Engineer: The site on this Actinomycetes anti-anti-sigma factor combines an exposed strand edge, small hydrophobic side chains, serines and acidic groups. A binder has to cover the nonpolar surface without stranding polar groups away from water.

The target sequence is: MPDRLEPIPSPCVCSESWHDTTVVVSCAGAIDMVTAPTLQQVIAAALKKQPTAVIVDLTDTELLASYGMSVLVETHQQLIPEVPLVVVADGPITRRPLELVGLADVLTIRPNLGAAFDELQTTTD

The starting minibinder, 75 residues long, is: SEMLYHIVFSERNEKTGELEFVDKEMTEKEMEEFKKSLRERLKKNPGDEDLKRLVEQVDIEYERMKAIYELSRNN

A model of the two together, with the target as the first chain:
Amino acid sequence: MPDRLEPIPSPCVCSESWHDTTVVVSCAGAIDMVTAPTLQQVIAAALKKQPTAVIVDLTDTELLASYGMSVLVETHQQLIPEVPLVVVADGPITRRPLELVGLADVLTIRPNLGAAFDELQTTTD
Amino acid sequence: SEMLYHIVFSERNEKTGELEFVDKEMTEKEMEEFKKSLRERLKKNPGDEDLKRLVEQVDIEYERMKAIYELSRNN
Repeated sequence: MPDRLEPIPSPCVCSESWHDTTVVVSCAGAIDMVTAPTLQQVIAAALKKQPTAVIVDLTDTELLASYGMSVLVETHQQLIPEVPLVVVADGPITRRPLELVGLADVLTIRPNLGAAFDELQTTTD
Repeated sequence: SEMLYHIVFSERNEKTGELEFVDKEMTEKEMEEFKKSLRERLKKNPGDEDLKRLVEQVDIEYERMKAIYELSRNN
């Protein structure tokens, strides 16, 4: 099907993976008003499985709008103080918008998945 | 011992115009069949840029899930 009379939102594919009892939720594509519910749904499914830590990996996220940031804040608030949350974000698409709205003071943000796992290891001692 | 692949995305339903969630937990075999079905859809609609992007994004998330699973096996 060629392009339509109205804009079609870019897809966003979210996934759930596990390393031991830590869940990694990741998203490829754009997280905006239309697609933020997709992120919210995969996080909700993951949290029902009672992880001991959560990583949200935005490495392949191509856009992070305020709706996606709201999902991260909601997730943080559901998890504190019992379950740590690390957001993997780096660069101008994901990390910079989080910094501009002041969420770098609230969320633990690390530049890559390895750094996120390192963060979780130092906090479980 | 069998890994399950869990992906979530949305598609517009052509009949209703509404966005619907696709939420799938699949074995390796089911994931391979799913990816094949997406590629067959794209062959029938090669100008569908949203479908092309979906195929690419599913591939990205599939590889990430495999990489994280391999970390668990090597520990």

How do they meet?

Analyst: The binder's first strand pairs with target C14 and E16, and its second helix lies across the target's sheet. All structures and binding changes here come from computation on predicted interfaces, not from measurement. Each trial is compared with the parent sequence, the best design up to that point.

Engineer: What happens with S10I, in the binder's first strand?

Analyst: It is predicted to weaken binding greatly. Serine only grazes target T38, and with isoleucine the binder cannot be placed reliably. A bulky branch next to the backbone may fit badly here.

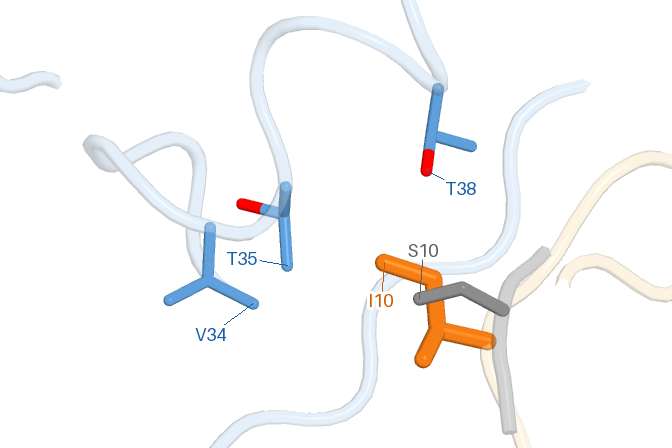
S10I is shown with the old side chain in gray, the new one in orange, and target V34, T35 and T38 in blue. Each close-up shows one of several predicted models, with close polar atoms joined by dashes; the description keeps to bonds found in a majority of the models.

Engineer: And E61F, in the second helix?

Analyst: That variant is a far poorer predicted binder. Glutamate lies against target V13, S15, S26, C27 and A28, hydrogen bonding to both serines and the A28 backbone. Phenylalanine cannot make those bonds, which probably helps explain why no dependable complex emerges.

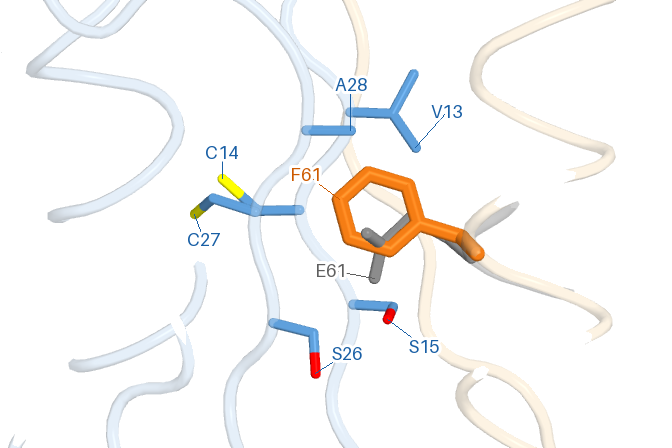
E61F is shown with target V13, S15, S26, C27 and A28.

Engineer: What does L54I do, earlier in that helix?

Analyst: Predicted binding weakens sharply. Leucine touches target P11, whereas isoleucine has no consistent contact and the binder sits differently. Isoleucine's branching suits a helix less well and may disturb local packing, but the lost contact alone hardly explains so large an effect.

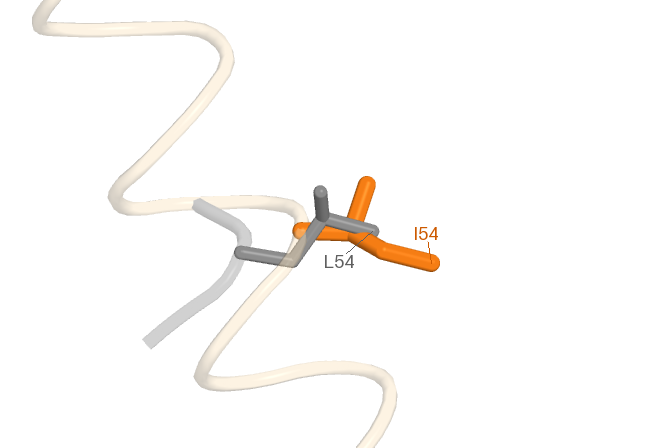
L54I is shown with the old binder laid onto the new pose and no target residue close enough to draw.

Engineer: How does F9Y fare, in the first strand?

Analyst: Predicted binding is about the same. Either ring rests on target V13, and the added hydroxyl finds no partner on the target. The starting design remains the parent sequence.

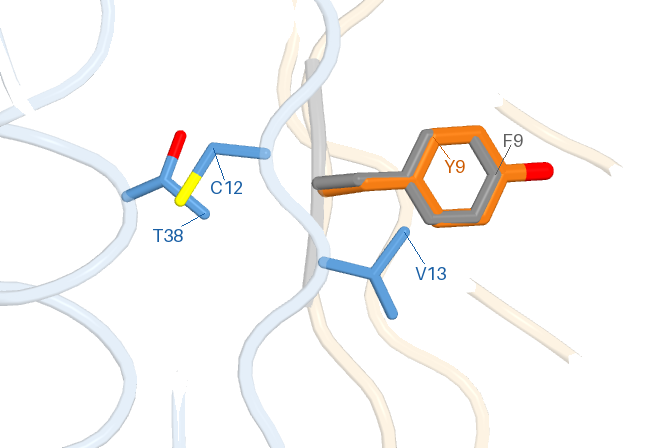
F9Y is shown with target C12, V13 and T38.

Engineer: What about I60R, in the second helix?

Analyst: This mutation is predicted to strengthen binding. Isoleucine sits against target A28 and D60, while arginine forms a salt bridge with D60. A positive group plausibly suits that acidic neighbour better than a hydrocarbon does. Binder R64 also gains a hydrogen bond to target S26, and binder I68 reaches target W18. I60R is carried forward.

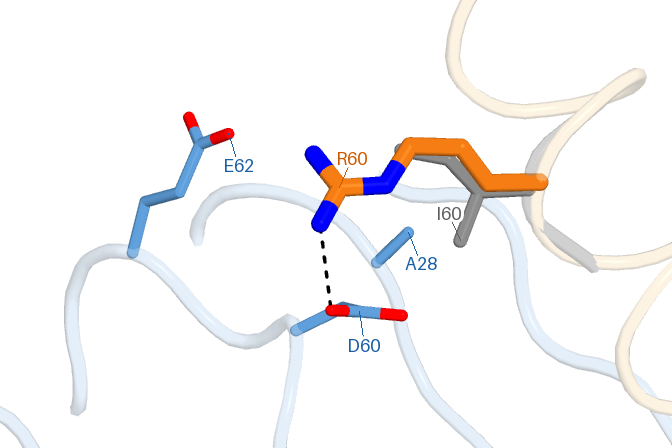
I60R is shown with target A28, D60 and E62.

Engineer: And Q57L, one helical turn earlier?

Analyst: It gives a better predicted binder. Glutamine contacts target P11, V13 and A28 and hydrogen bonds to the P11 backbone. Leucine gives up that bond but covers the same residues plus G29. Matching this nonpolar patch seems to outweigh losing both the bond and binder L54's contact with P11. Q57L joins the parent sequence.

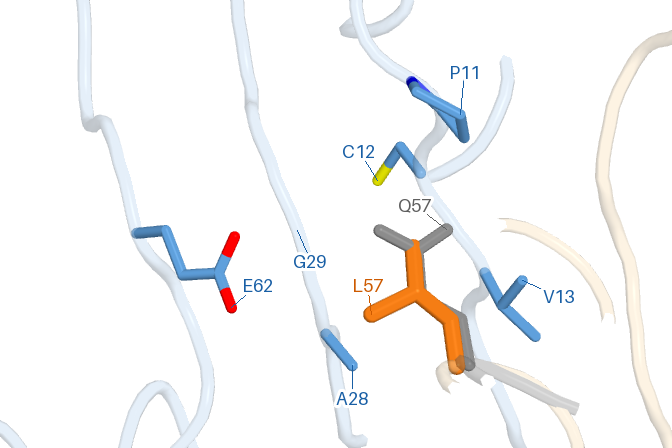
Q57L is shown with target P11, V13, A28 and G29.

Engineer: What comes of K36E, in the first helix?

Analyst: Predicted binding is essentially unchanged. Neither residue keeps any contact with the target, so the charge reversal is probably too remote to matter. K36 stays.

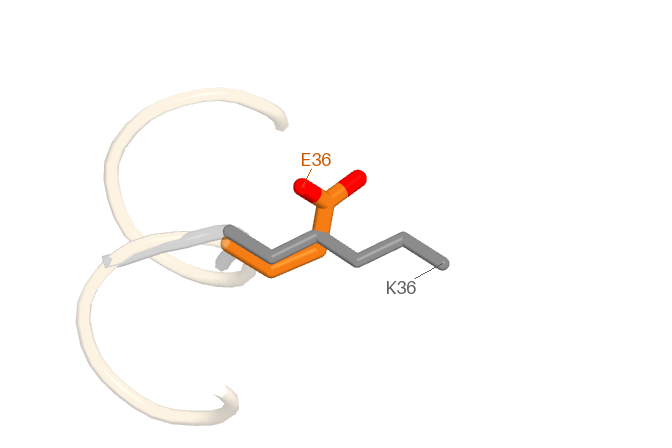
K36E is shown with no target residue close enough to draw.

Engineer: How about I7H, in the first strand?

Analyst: The result is a much poorer predicted binder, with no trustworthy placement. Isoleucine only brushes target V13, C14 and S15, so direct contacts explain little. It favors strand geometry, though, and may support the pairing strand in a way the more polar histidine cannot.

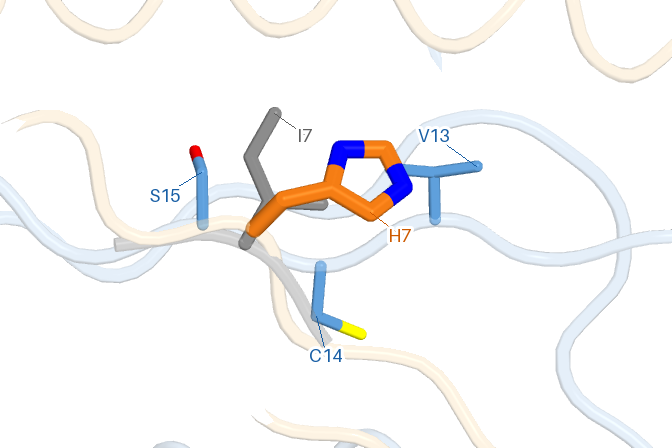
I7H is shown near target V13, C14 and S15, with the variant laid onto the earlier design's pose.

Engineer: What does the trial of M65K, in the second helix, show?

Analyst: It is predicted to weaken binding substantially. Methionine lies over target S15 and S17, and lysine trades that for a hydrogen bond to the target's E16 backbone. Binder E61 loses its contact with target C27 and its bond to the A28 backbone, and binder F21 loses target Q41. A charge here may unsettle the wider fit.

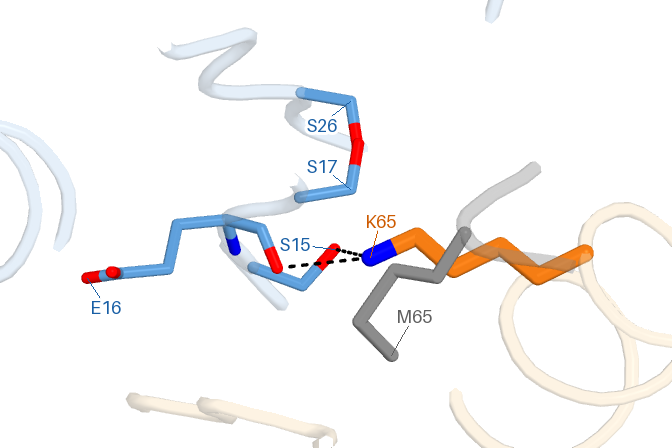
M65K is shown with target S15, E16, S17 and S26.

Engineer: And V58E, in the same helix?

Analyst: Predicted binding falls steeply. Valine rests against target V13, and with glutamate the arrangement of the chains becomes uncertain. The likely cost is forcing a carboxylate against a nonpolar side chain.

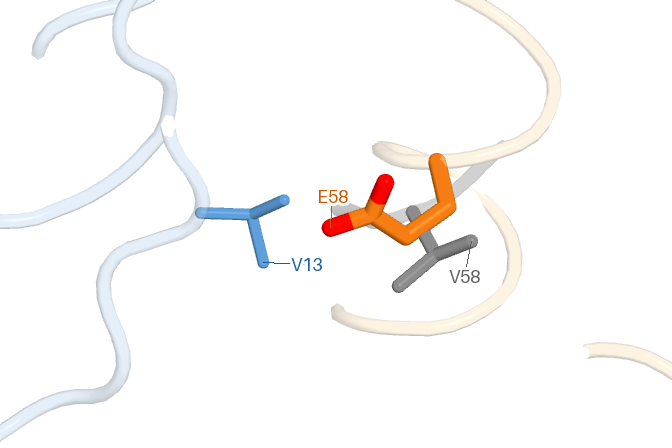
V58E is shown near target V13, with the variant laid onto the earlier design's pose.

Engineer: What happens with S10L, in the first strand?

Analyst: This one is a better predicted binder. Serine only skims target C12 and T38, whereas leucine settles against V34 and T35. Binder R12 gains a salt bridge with target E6, although binder V8 loses target Q41 and binder E61 loses its bond to the target's A28 backbone. Isoleucine is also hydrophobic, so shape probably matters: leucine branches farther from the backbone. That comparison is imperfect because the parent sequences differ. S10L is kept.

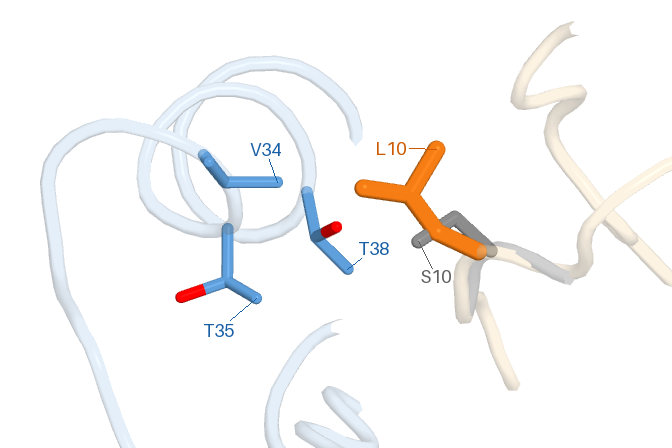
S10L is shown with target V34, T35 and T38.

Engineer: How does I68L fare, late in the second helix?

Analyst: It makes little difference to predicted binding. Both side chains contact target S17, W18, H19, V24 and F117. Leucine misses target L113, and binder L71 loses target F117, but the remaining coverage appears sufficient. The parent sequence keeps I68.

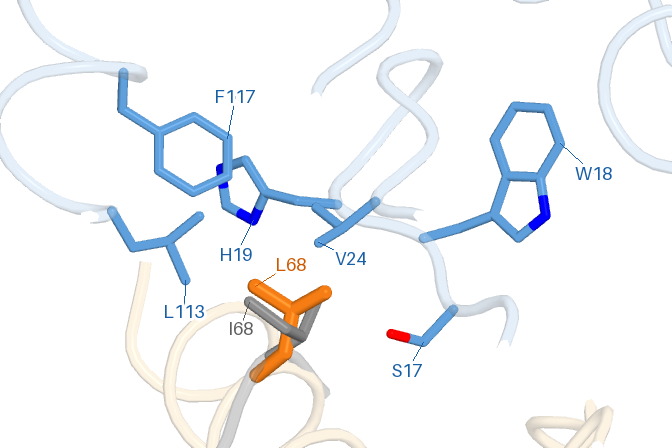
I68L is shown with target S17, W18, H19, V24, L113 and F117.

Engineer: And L10M, back in the first strand?

Analyst: Predicted binding stays about level. Leucine's contacts with target V34 and T35 give way to glancing ones with C12, V34 and T38, and binder R12 loses its bridge to target E6. The contacts do not explain why this costs so little, though methionine, like leucine, is nonpolar and unbranched next to the backbone. L10 stays.

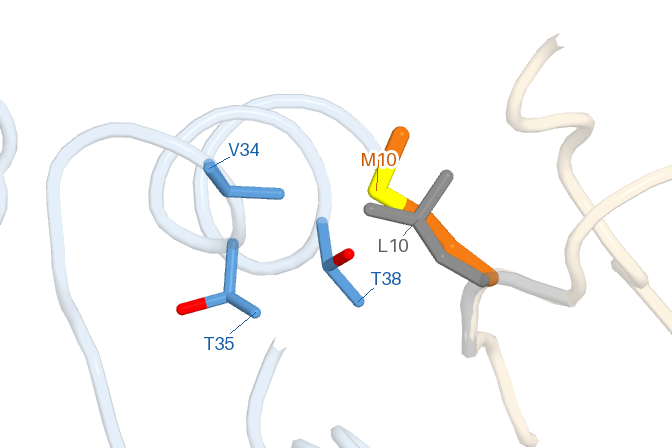
L10M is shown with target V34, T35 and T38.

Engineer: What about V58D, in the second helix?

Analyst: It is a far poorer predicted binder. Valine's contact with target V13 gives way to a complex with no reliable arrangement. Both acids fare badly here, which suggests that charge matters more than length, and aspartate is also a poor helix former.

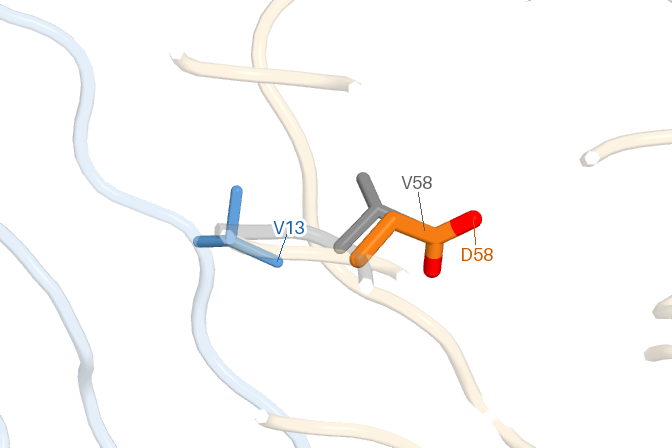
V58D is shown near target V13, with the variant laid onto the earlier design's pose.

Engineer: What does Y69S do, farther along that helix?

Analyst: The mutation is predicted to weaken binding. Neither residue has a lasting target contact, but neighbouring binder I68 loses target W18 and H19, and binder R12 loses its bridge to target E6. Tyrosine may act indirectly, by helping to hold the helix in position.

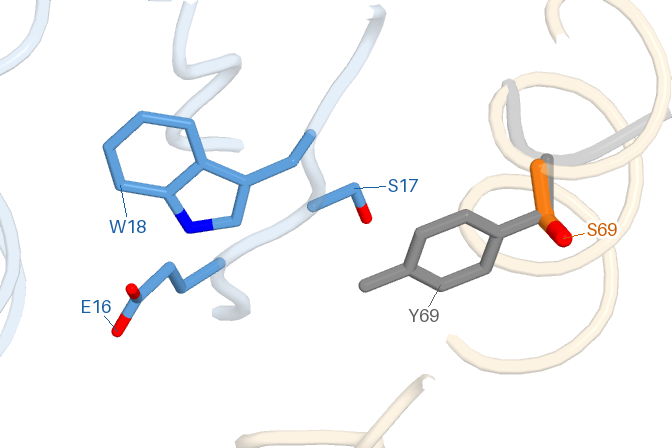
Y69S is shown with target E16, S17 and W18.

Engineer: How about V8Y, in the first strand?

Analyst: That gives a poorer predicted binder. Backbone pairing with target C14 and contact with V42 survive, and tyrosine leaves T38 to lean on C14 and hydrogen bond to E16. Binder H6 loses its side-chain bond and packing with E16, and binder R12 loses target E6. Binder R60 regains a bridge to target D60, and binder E61 its bond to the target's A28 backbone, but these apparently do not compensate. The large ring may compete with H6.

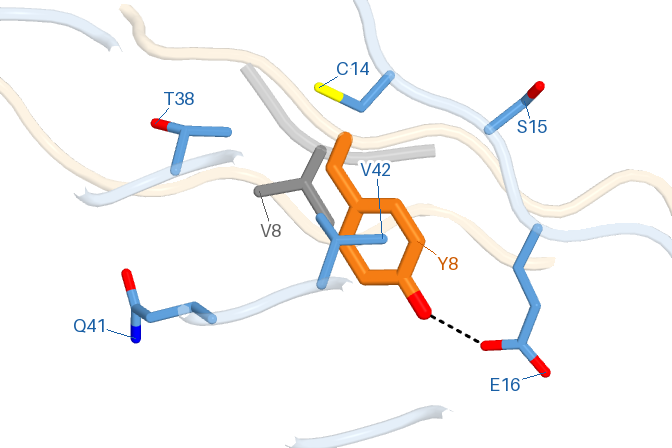
V8Y is shown with target C14, E16, T38 and V42.

Engineer: And L57E, in the second helix?

Analyst: It is predicted to weaken binding severely. Leucine covers target P11, V13, A28 and G29, while the glutamate variant has no convincing placement. The similarly sized but neutral glutamine is accommodated here in earlier designs, so burying a charge is the likely problem.

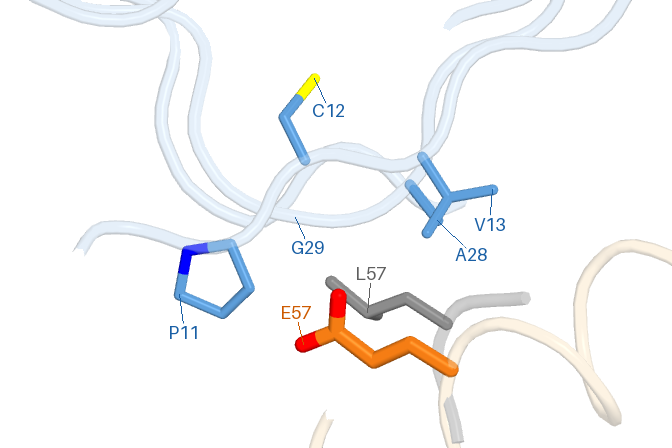
L57E is shown with target P11, V13, A28 and G29.

Engineer: Which design comes out best overall?

Analyst: The one carrying S10L/Q57L/I60R, a far better predicted binder than the start, with a confidently modelled interface.

Its sequence is: SEMLYHIVFLERNEKTGELEFVDKEMTEKEMEEFKKSLRERLKKNPGDEDLKRLVELVDREYERMKAIYELSRNN

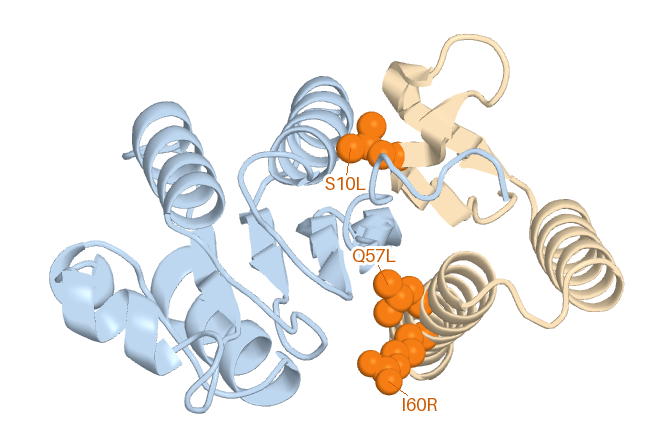
The whole final complex is shown with the target in pale blue, the binder in pale orange, and side chains that differ from the start as orange spheres.

Engineer: What does this target want from a binder?

Analyst: The predictions favor a strand that pairs with target E16 and C14 through binder H6 and V8, with isoleucine retained at 7, a compact side chain at 8 and either phenylalanine or tyrosine at 9. Position 10 suits leucine or methionine, near target V34.

Along the binder's second helix, they favor nonpolar L57 and V58 around target V13, M65 over target S15 and S17, and isoleucine or leucine at 68 against target V24 and F117. Polar residues belong where they have partners. Binder E61 hydrogen bonds to target S15 and S26, binder R64 pairs with target D57 and D60, and binder R60 reaches the same acidic patch, bridging to target E62 in the final design.

The predictions disfavor acids at binder positions 57 and 58, lysine at 65, aromatic rings at 8 and 61, and isoleucine at 10 or 54. They also favor keeping binder I7 and Y69, which appear to matter despite making little or no contact with the target.